# A nanobody against a Bacteroides β-hydroxyacyl-ACP dehydratase

The target was a β-hydroxyacyl-ACP dehydratase from *Bacteroides*, or possibly one domain of it.

Target sequence: MGDGSAVFHVALLPDCAVYRGHFPGHPVCPGVCQVEMARQCAGRLAGHPLLIRRIASCRFLTVATPEACPELDLAVTLQPAGEGTWTVTARLSDSGHTYMELKGEMGV

Starting nanobody (VHH) sequence: EVQLVESGGGLVQPGGSLRLSCAASGFTFSSYGMSWVRQAPGKGLEWIGRISKKGDTDYNPSLKSLVTISRDNSKNTLYLQMNSLRAEDTATYYCARDYYDGDPNYGDFDIWGQGTTVTVSS

Computed backbone of the complex, before any changes:
């Protein structure tokens, strides 16, 4: 329970205030928000909140917007790495594009 | 190899100021934008702001009055000046390489530092 892999269906809210701070007038899901979604989903898979400890790599392959991609799949894999740490991989995508790939470590 | 190393964190009193540095190596620093991001204890990531390769800045509106981002390409160093610090500014602060040049289609946080911790406490 709380480890392994899962796919989360996430919705981008078109009028969320965070988009206005990042690219005013052009609602774009910022890369920071995509990493935050991965953190939150990894915590749900783990059964308790996780915090970022290290980001080994993070790539944003396609710009995500609420208009173009209102619903996305976030695939998360957790593997215990000892000392209250998990190795995490995450991929944000829809049927047409991959938006983000993340590898890192999270913990309590 | 490509690295970003943050420094300058530590304990600071409320109301104080602190300047964080991010030393870049292994790539042509002047060809990339840069961002600052933070993670407070028990909270998620919060984007602070960015600076383009040309020096144009863009900030999280909730933090704009408190922070200034600058860069020194001759030293391959990114800076974050923080003023009027509050307990809620306690966080680990990360710098990240960013392809931002005013075009939102090129934002790319592909290289991150290890973070430097700022604690605001009396």
């Amino acid at each position: 329970m709380g480890d392994g892999s899962a796919v989360f269906h996430v919705a981008l809210l078109p009028d969320c205030a965070v988009y206005r701070g990042h690219f005013p007038g052009h609602p774009v899901c910022p890369g920071v928000c995509q990493v935050e979604m991965a953190r939150q989903c990894a915590g749900r898979l783990a059964g308790h909140p996780l915090l970022i400890r290290r980001i080994a790599s993070c790539r944003f392959l396609t710009v995500a917007t609420p208009e173009a991609c209102p619903e996305l799949d976030l695939a998360v894999t957790l593997q215990p790495a000892g000392e209250g740490t998990w190795t995490v991989t995450a991929r944000l995508s829809d049927s047409g594009h991959t938006y983000m790939e993340l590898k890192g470590e999270m913990g309590v | 190899e490509v690295q970003l190393v943050e420094s300058g964190g530590g304990l600071v009193q409320p109301g104080g100021s602190l300047r964080l540095s991010c030393a870049a190596s292994g790539f042509t620093f002047s060809s990339y934008g840069m961002s600052w991001v933070r993670q407070a204890p028990g909270k998620g990531l919060e984007w602070i702001g960015r600076i383009s390769k040309k020096g144009d800045t863009d900030y999280n509106p909730s933090l704009k009055s408190l922070v200034t981002i600058s860069r020194d390409n001759s030293k391959n160093t990114l800076y974050l000046q923080m003023n009027s610090l509050r307990a809620e500014d306690t966080a680990t602060y990360y710098c990240a390489r960013d392809y931002y040049d005013g075009d939102p289609n090129y934002g790319d946080f592909d290289i991150w530092g290890q973070g430097t911790t700022v604690t605001v406490s009396s």

Numbering is sequential along each chain and follows no antibody scheme. The site on the target was largely nonpolar. It comprised a helix bearing Gly31, Val32 and Val35, strand residues from Leu51 to Phe60, a loop continuing to Val63, and a helix and loop running from Ala17 to Pro30.

In the starting design, the binder's framework residues Val37, Leu45, Trp47 and Trp112 covered a target surface that included Val32, Val35, Ile52 and Ile55. Its third complementarity-determining region (CDR3) reached the target's Phe23, Cys58 and Phe60. All structures and binding outcomes described here were computed, and none was measured.

## Candidate 1: D110M

The D110M substitution was a probable improvement in predicted binding. In CDR3, Asp110 had made a backbone-to-backbone hydrogen bond with the target's Cys58. Met110 kept this bond and also lay against the target's Phe60, whose ring presumably suited a flexible, nonpolar side chain better than a carboxylate. In the binder's framework, Pro61 gained contact with the target's Arg20, while Gln39 stopped packing against its Ile52. D110M was carried forward.

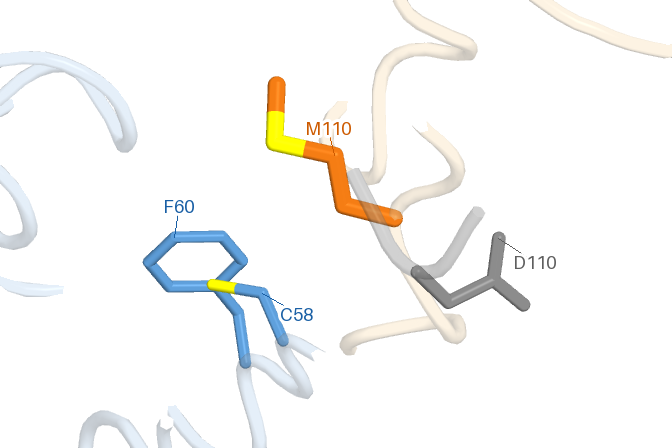
D110M beside Cys58 and Phe60, with the old side chain in gray, the new one in orange and target residues in blue. In every panel, a dashed line is a polar contact in that particular model; the description keeps to bonds found in a majority of the models.

## Candidate 2: Y99F, Y100L and M110D

Together, Y99F, Y100L and M110D were expected to lower affinity. In CDR3, Tyr99 had rested on the target's Gly31 and Phe60, while Tyr100 had met its Phe23, Val28 and Val63 and hydrogen-bonded to His26. Neither replacement held a steady contact, Asp110 gave up the packing against Phe60, and the binder shifted. Any of these losses could have contributed, and the candidate was set aside.

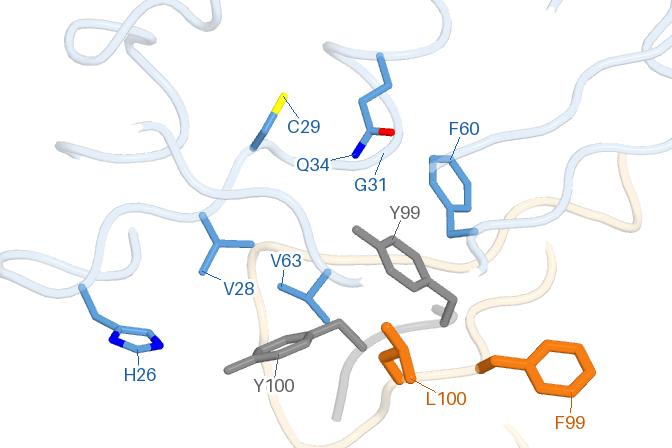
Y100L and Y99F, with target residues including His26, Val28, Gly31 and Phe60.

## Candidate 3: R50I and Y99F

The computed verdict on R50I with Y99F was an impaired binder. In CDR2, Ile50 met the target's Phe23 as Arg50 had. Phe99 exchanged the tyrosine's contacts with the target's Gly31 and Phe60 for one with Val63. That rearrangement was a plausible cause, although removal of the arginine might also have mattered. Neither substitution was kept.

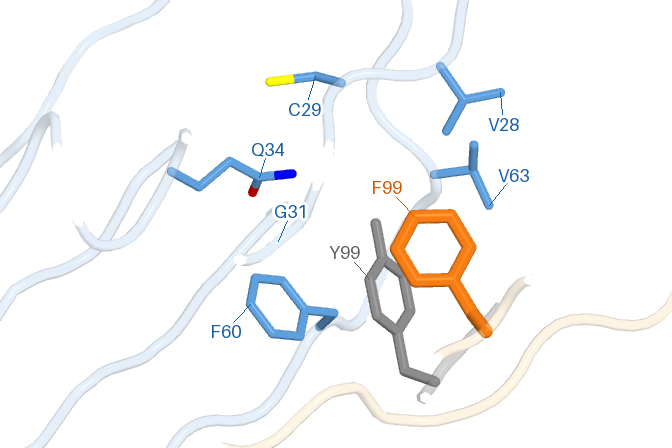
Y99F, with target residues including Gly31, Phe60 and Val63.

## Candidate 4: D58L, D108F and M110I

With D58L, D108F and M110I, modelled association was strongly disfavored relative to the best design so far. Asp58 in CDR2 had lain against the target's Phe23. In CDR3, Asp108 had grazed the target's Phe60, and Met110 had packed against it. The variant could not be placed reliably on the target, so no new contacts explained the decline. Candidate 1 remained in place.

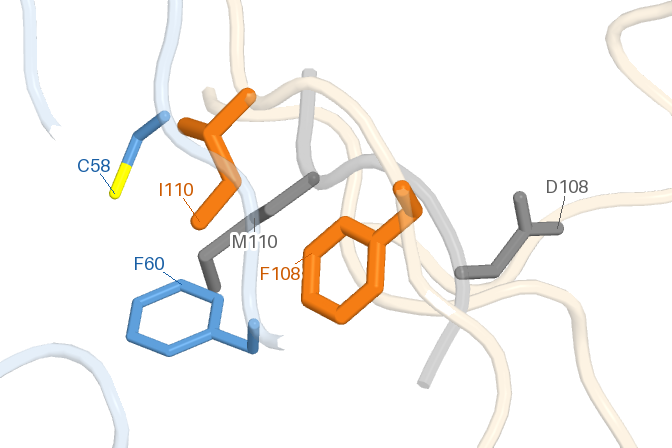
D108F and M110I, with the target's Cys58 and Phe60.

## Candidate 5: Y106F

With Y106F, the binder was predicted to hold the target about as before. Tyr106 in CDR3 had no stable partner, and Phe106 only brushed the target's Phe60. The hydroxyl apparently contributed little in this setting, and the substitution was not retained.

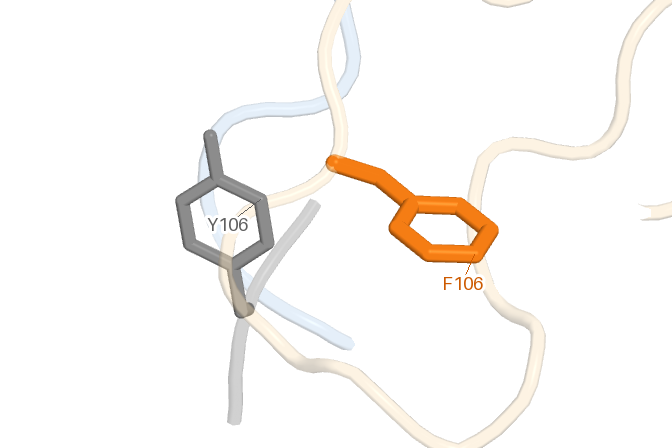
Y106F, with the old binder laid onto the new pose and no target residue near enough to draw.

## Candidate 6: Y59F and N105L

Y59F with N105L was a probable gain in computed binding. In CDR2, Phe59 skimmed the target's Gly21 just as tyrosine had. In CDR3, Asn105 had grazed the target's Val63, whereas Leu105 found no lasting contact. These local changes did not explain the gain.

Elsewhere, the binder's Tyr99 and Tyr106 gained packing against the target's Val63 and Leu61 respectively, while the binder's Pro61 left Gly21. CDR3 may have settled more favorably, but neither substitution could be credited alone. Both were carried forward.

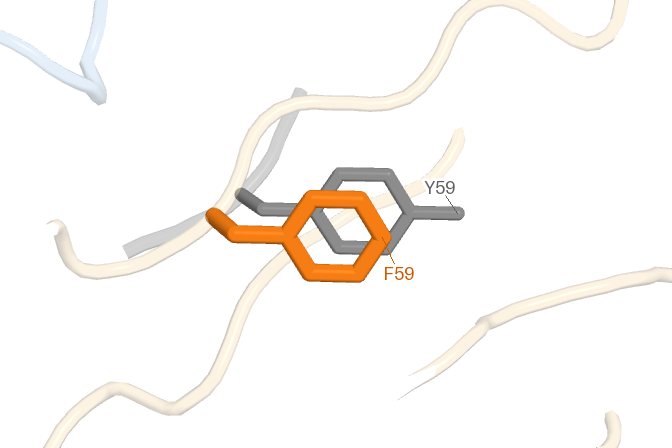
Y59F, with no target residue near enough to draw.

## Candidate 7: Y99F

Y99F alone was expected to reduce affinity for the target. In the best design so far, Tyr99 hydrogen-bonded to the target's Gln34 and Cys29 backbone, and packed against Gly31, Phe60 and Val63. Phe99 retained only the last two contacts. The binder's Pro104 also lost the target's Val63, while its Pro61 regained the target's Gly21.

Because only a hydroxyl had been removed, the result suggested that this group anchored the ring to polar atoms within an otherwise nonpolar patch. Tyrosine was retained.

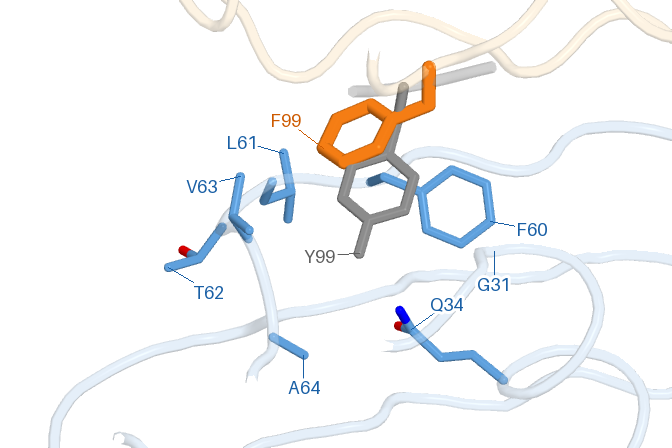
Y99F, with target residues including Gly31, Gln34, Phe60 and Val63.

## Candidate 8: D58L, Y99T and Y100I

The prediction for D58L, Y99T and Y100I was a severely impaired binder. The binder's Asp58 and Tyr100 had both met the target's Phe23, and both tyrosines had combined packing with hydrogen bonds. No dependable pose emerged. Threonine and isoleucine probably lacked the reach of the aromatic side chains, although D58L could have shared the blame. All three were discarded.

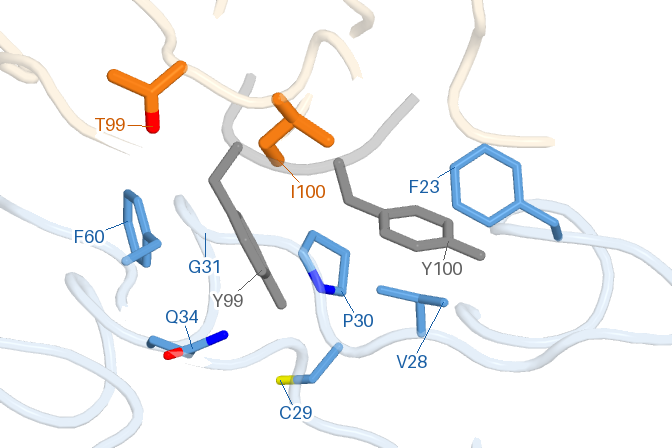
Y99T and Y100I, with target residues including Phe23, Val28, Cys29 and Phe60.

## Candidate 9: F59Y, Y99F and L105G

For the binder carrying F59Y, Y99F and L105G, predicted association was less favorable than for the best design so far. Phe99 lost both hydrogen bonds and kept only the target's Phe60, and the binder's Tyr100 lost the target's Val63. Tyr59 and Gly105 made only glancing contacts, with the target's Gly21 and Phe60 respectively. The result agreed with that of Y99F alone, though glycine might also have loosened the loop. Nothing was carried forward.

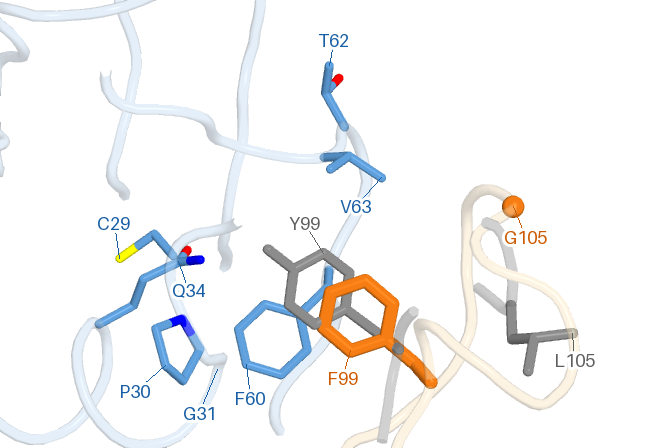
Y99F and L105G, with target residues including Cys29, Gln34, Phe60 and Val63.

## Candidate 10: Y99L, Y106Q and G107F

With Y99L, Y106Q and G107F, the nanobody was predicted to bind far more loosely. Leucine could not supply the hydrogen bonds of Tyr99. Glutamine replaced a ring that had lain along the target's Phe60, Leu61 and Thr62, and phenylalanine added bulk where Gly107 had skirted its Cys58 to Phe60. Lost anchoring and crowding were both possible, but no trustworthy pose was available to distinguish them. The candidate was dropped.

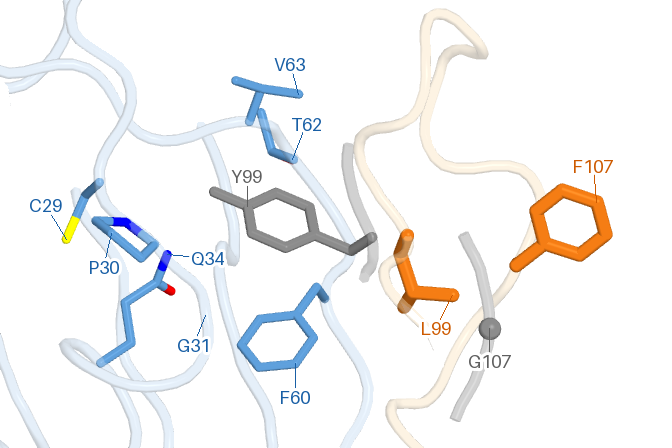
Y99L and G107F, with target residues including Cys29, Gln34, Phe60 and Thr62.

## Candidate 11: D58N, P104A and F109P

D58N, P104A and F109P amounted to a probable improvement in modelled binding. Asn58 stayed against the target's Phe23 and added a hydrogen bond to the Gly21 backbone, plausibly because an amide can donate a hydrogen where a carboxylate cannot.

CDR3 both lost and gained contacts. Ala104 gave up the target's Val63. Phe109 had packed against the target's Val35, Cys58 and Phe60 and bonded to the Cys58 backbone, whereas Pro109 merely grazed Cys58 and Arg59. The binder's Tyr99 lost its partners Gln34 and Val63, and Tyr106 lost its partner Leu61, but Leu105 settled onto the target's Thr62 and Val63. The benefit could not be assigned to one substitution, and all three were carried forward.

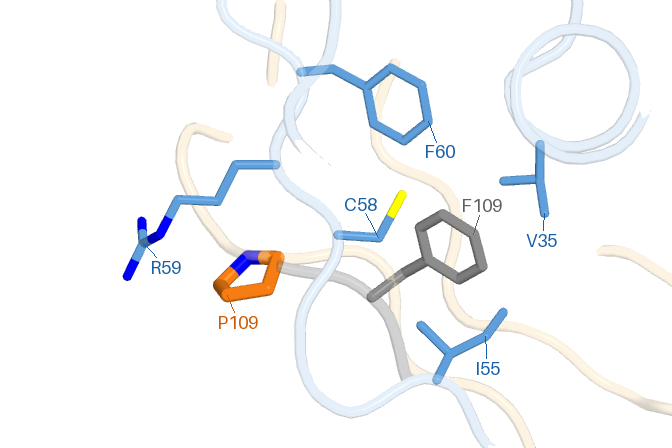
F109P, with the target's Val35, Ile55, Cys58, Arg59 and Phe60.

## Candidate 12: P109L

P109L was expected to leave affinity essentially intact. Proline had lightly touched the target's Cys58 and Arg59, and leucine only brushed Cys58. The rigidity of proline therefore seemed unnecessary, and the larger side chain found no useful packing. Pro109 stayed.

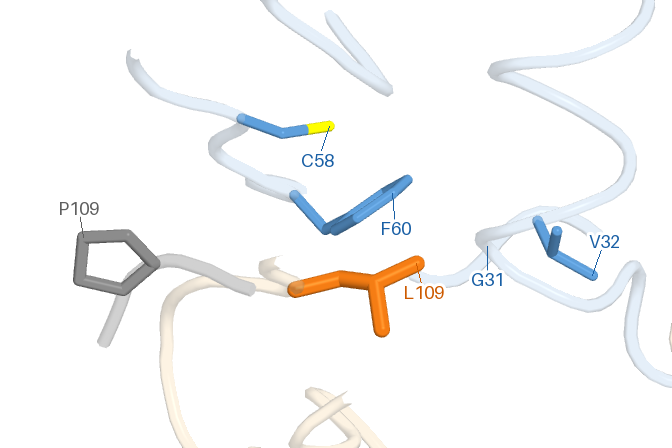
P109L, with the old binder laid onto the new pose, beside the target's Gly31, Val32, Cys58 and Phe60.

## Candidate 13: F59Y and L105Y

The computed verdict on F59Y with L105Y was a roughly equivalent binder. Tyr59 still skimmed the target's Gly21. Where Leu105 had met the target's Thr62 and Val63, Tyr105 packed against Phe60, Leu61 and Val63 and hydrogen-bonded to the backbone of the first two. The binder's Tyr99 recovered its partners Gln34 and Val63, and Tyr100 added packing against the target's His26. These extra contacts brought no clear benefit, perhaps because burying polar groups costs them their bonds to water. The pair was not adopted.

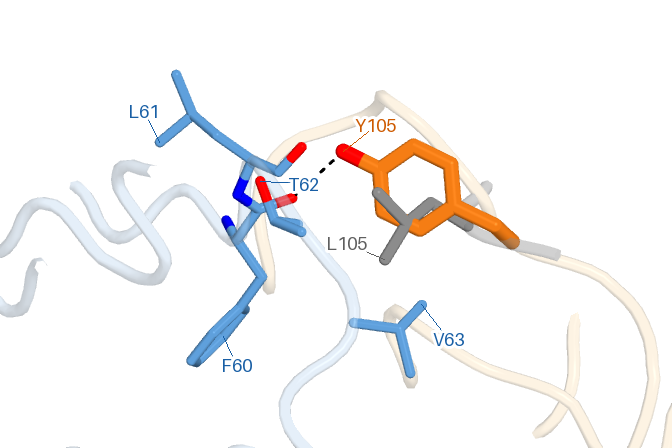
L105Y, with the target's Phe60, Leu61, Thr62 and Val63.

## Candidate 14: Y99F, Y100L and M110D

When Y99F, Y100L and M110D were applied to candidate 11, modelled association was strongly disfavored. Phe99 and Leu100 had no stable partners. Met110 had packed against the target's Gly31 and Phe60 and bonded to Cys58, but Asp110 scarcely reached Cys58.

The binder shifted, and its Leu105 left the target's Thr62 and Val63. New contacts, including a hydrogen bond from the binder's Asp108 to the target's Gly31 backbone, evidently did not compensate. As in candidate 2, the set was rejected.

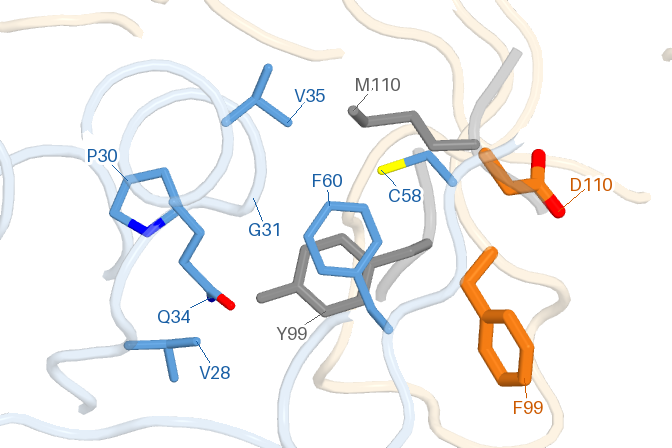
Y99F and M110D, with target residues including Gly31, Gln34, Cys58 and Phe60.

## Candidate 15: F59Y and G107E

With F59Y and G107E, the nanobody was predicted to bind much as before. Tyr59 remained at the edge of the target's Gly21. Glu107, like glycine, only grazed the target's Arg59, and no salt bridge appeared despite their opposite charges. The binder's Tyr99 regained its bond to the target's Gln34 without evident benefit. Neither substitution was kept.

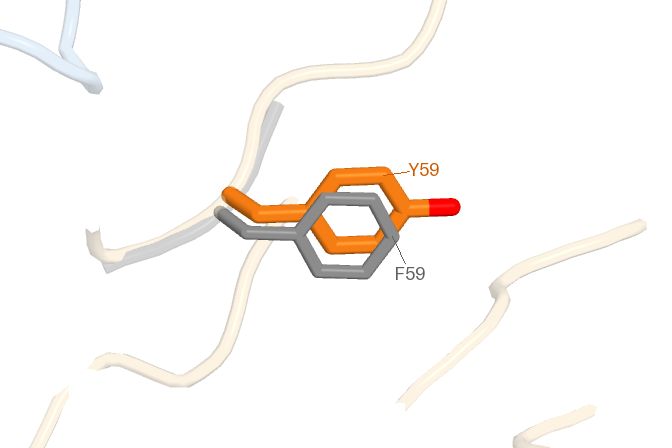
F59Y, with no target residue close enough to be shown.

## Candidate 16: N58V, F59W and P109T

N58V, F59W and P109T were a probable, and large, impairment of predicted binding. Val58 lay against the target's Gly21 but lost both the hydrogen bond to it and the packing against Phe23. Trp59 lost the light contact with Gly21, and Thr109, like proline, brushed the target's Cys58 and Arg59. The binder's Leu105 lost its partner Thr62, although Tyr99 regained the target's Gln34. The losses at position 58 offered a plausible explanation, but were not tested alone. The candidate was set aside.

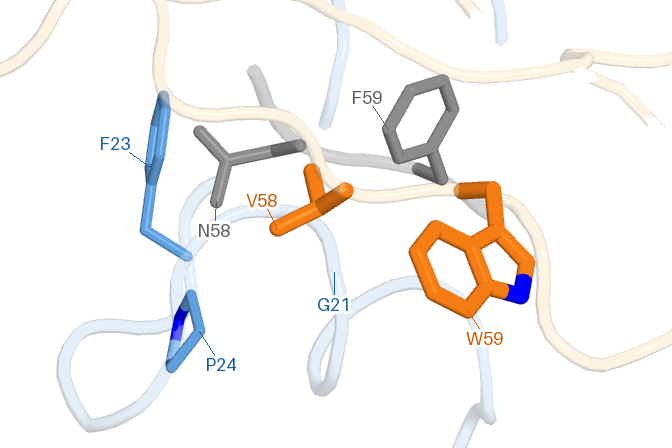
N58V and F59W, with the target's Gly21, Phe23 and Pro24.

## The resulting design

Candidate 11 was the best overall and was predicted to bind far better than the starting design. It carried D58N, Y59F, P104A, N105L, F109P and D110M, and its interface was modelled with confidence.

Final sequence: EVQLVESGGGLVQPGGSLRLSCAASGFTFSSYGMSWVRQAPGKGLEWIGRISKKGDTNFNPSLKSLVTISRDNSKNTLYLQMNSLRAEDTATYYCARDYYDGDALYGDPMIWGQGTTVTVSS

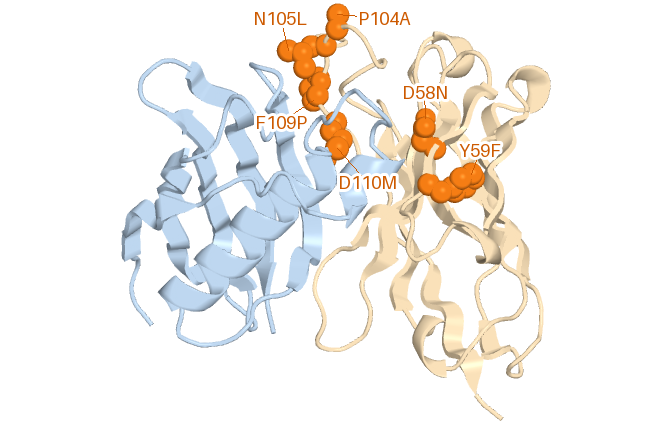
The whole final complex, with the target in pale blue, the binder in pale orange and side chains that differ from the start as orange spheres.

## What the target wants from a binder

The predictions favored nonpolar packing secured by a few hydrogen bonds, mostly to the target's backbone. The clearest preference was for tyrosine at binder position 99, with its ring against the target's Gly31 and Phe60 and a hydrogen bond to Cys29. At position 110, methionine was favored over aspartate, adding packing against the same patch while keeping the backbone bond to the target's Cys58.

Support for three other binder residues came only from combined substitutions. Tyr100 spanned the target's Phe23, His26, Val28 and Val63, Asn58 engaged its Gly21 and Phe23, and leucine or tyrosine at 105 covered the loop around its Val63. The framework's Val37, Leu45, Trp47 and Trp112 formed a nonpolar surface around the target's Val32, but were never varied.

The predictions tolerated leucine for proline at binder position 109, phenylalanine at 106, and glutamate at 107 alongside tyrosine at 59. They disfavored removing the Tyr99 hydroxyl, and every combination that put an aliphatic side chain at 58 or 100 or replaced Met110. Preserving these anchors appeared to matter more than adding contacts around them.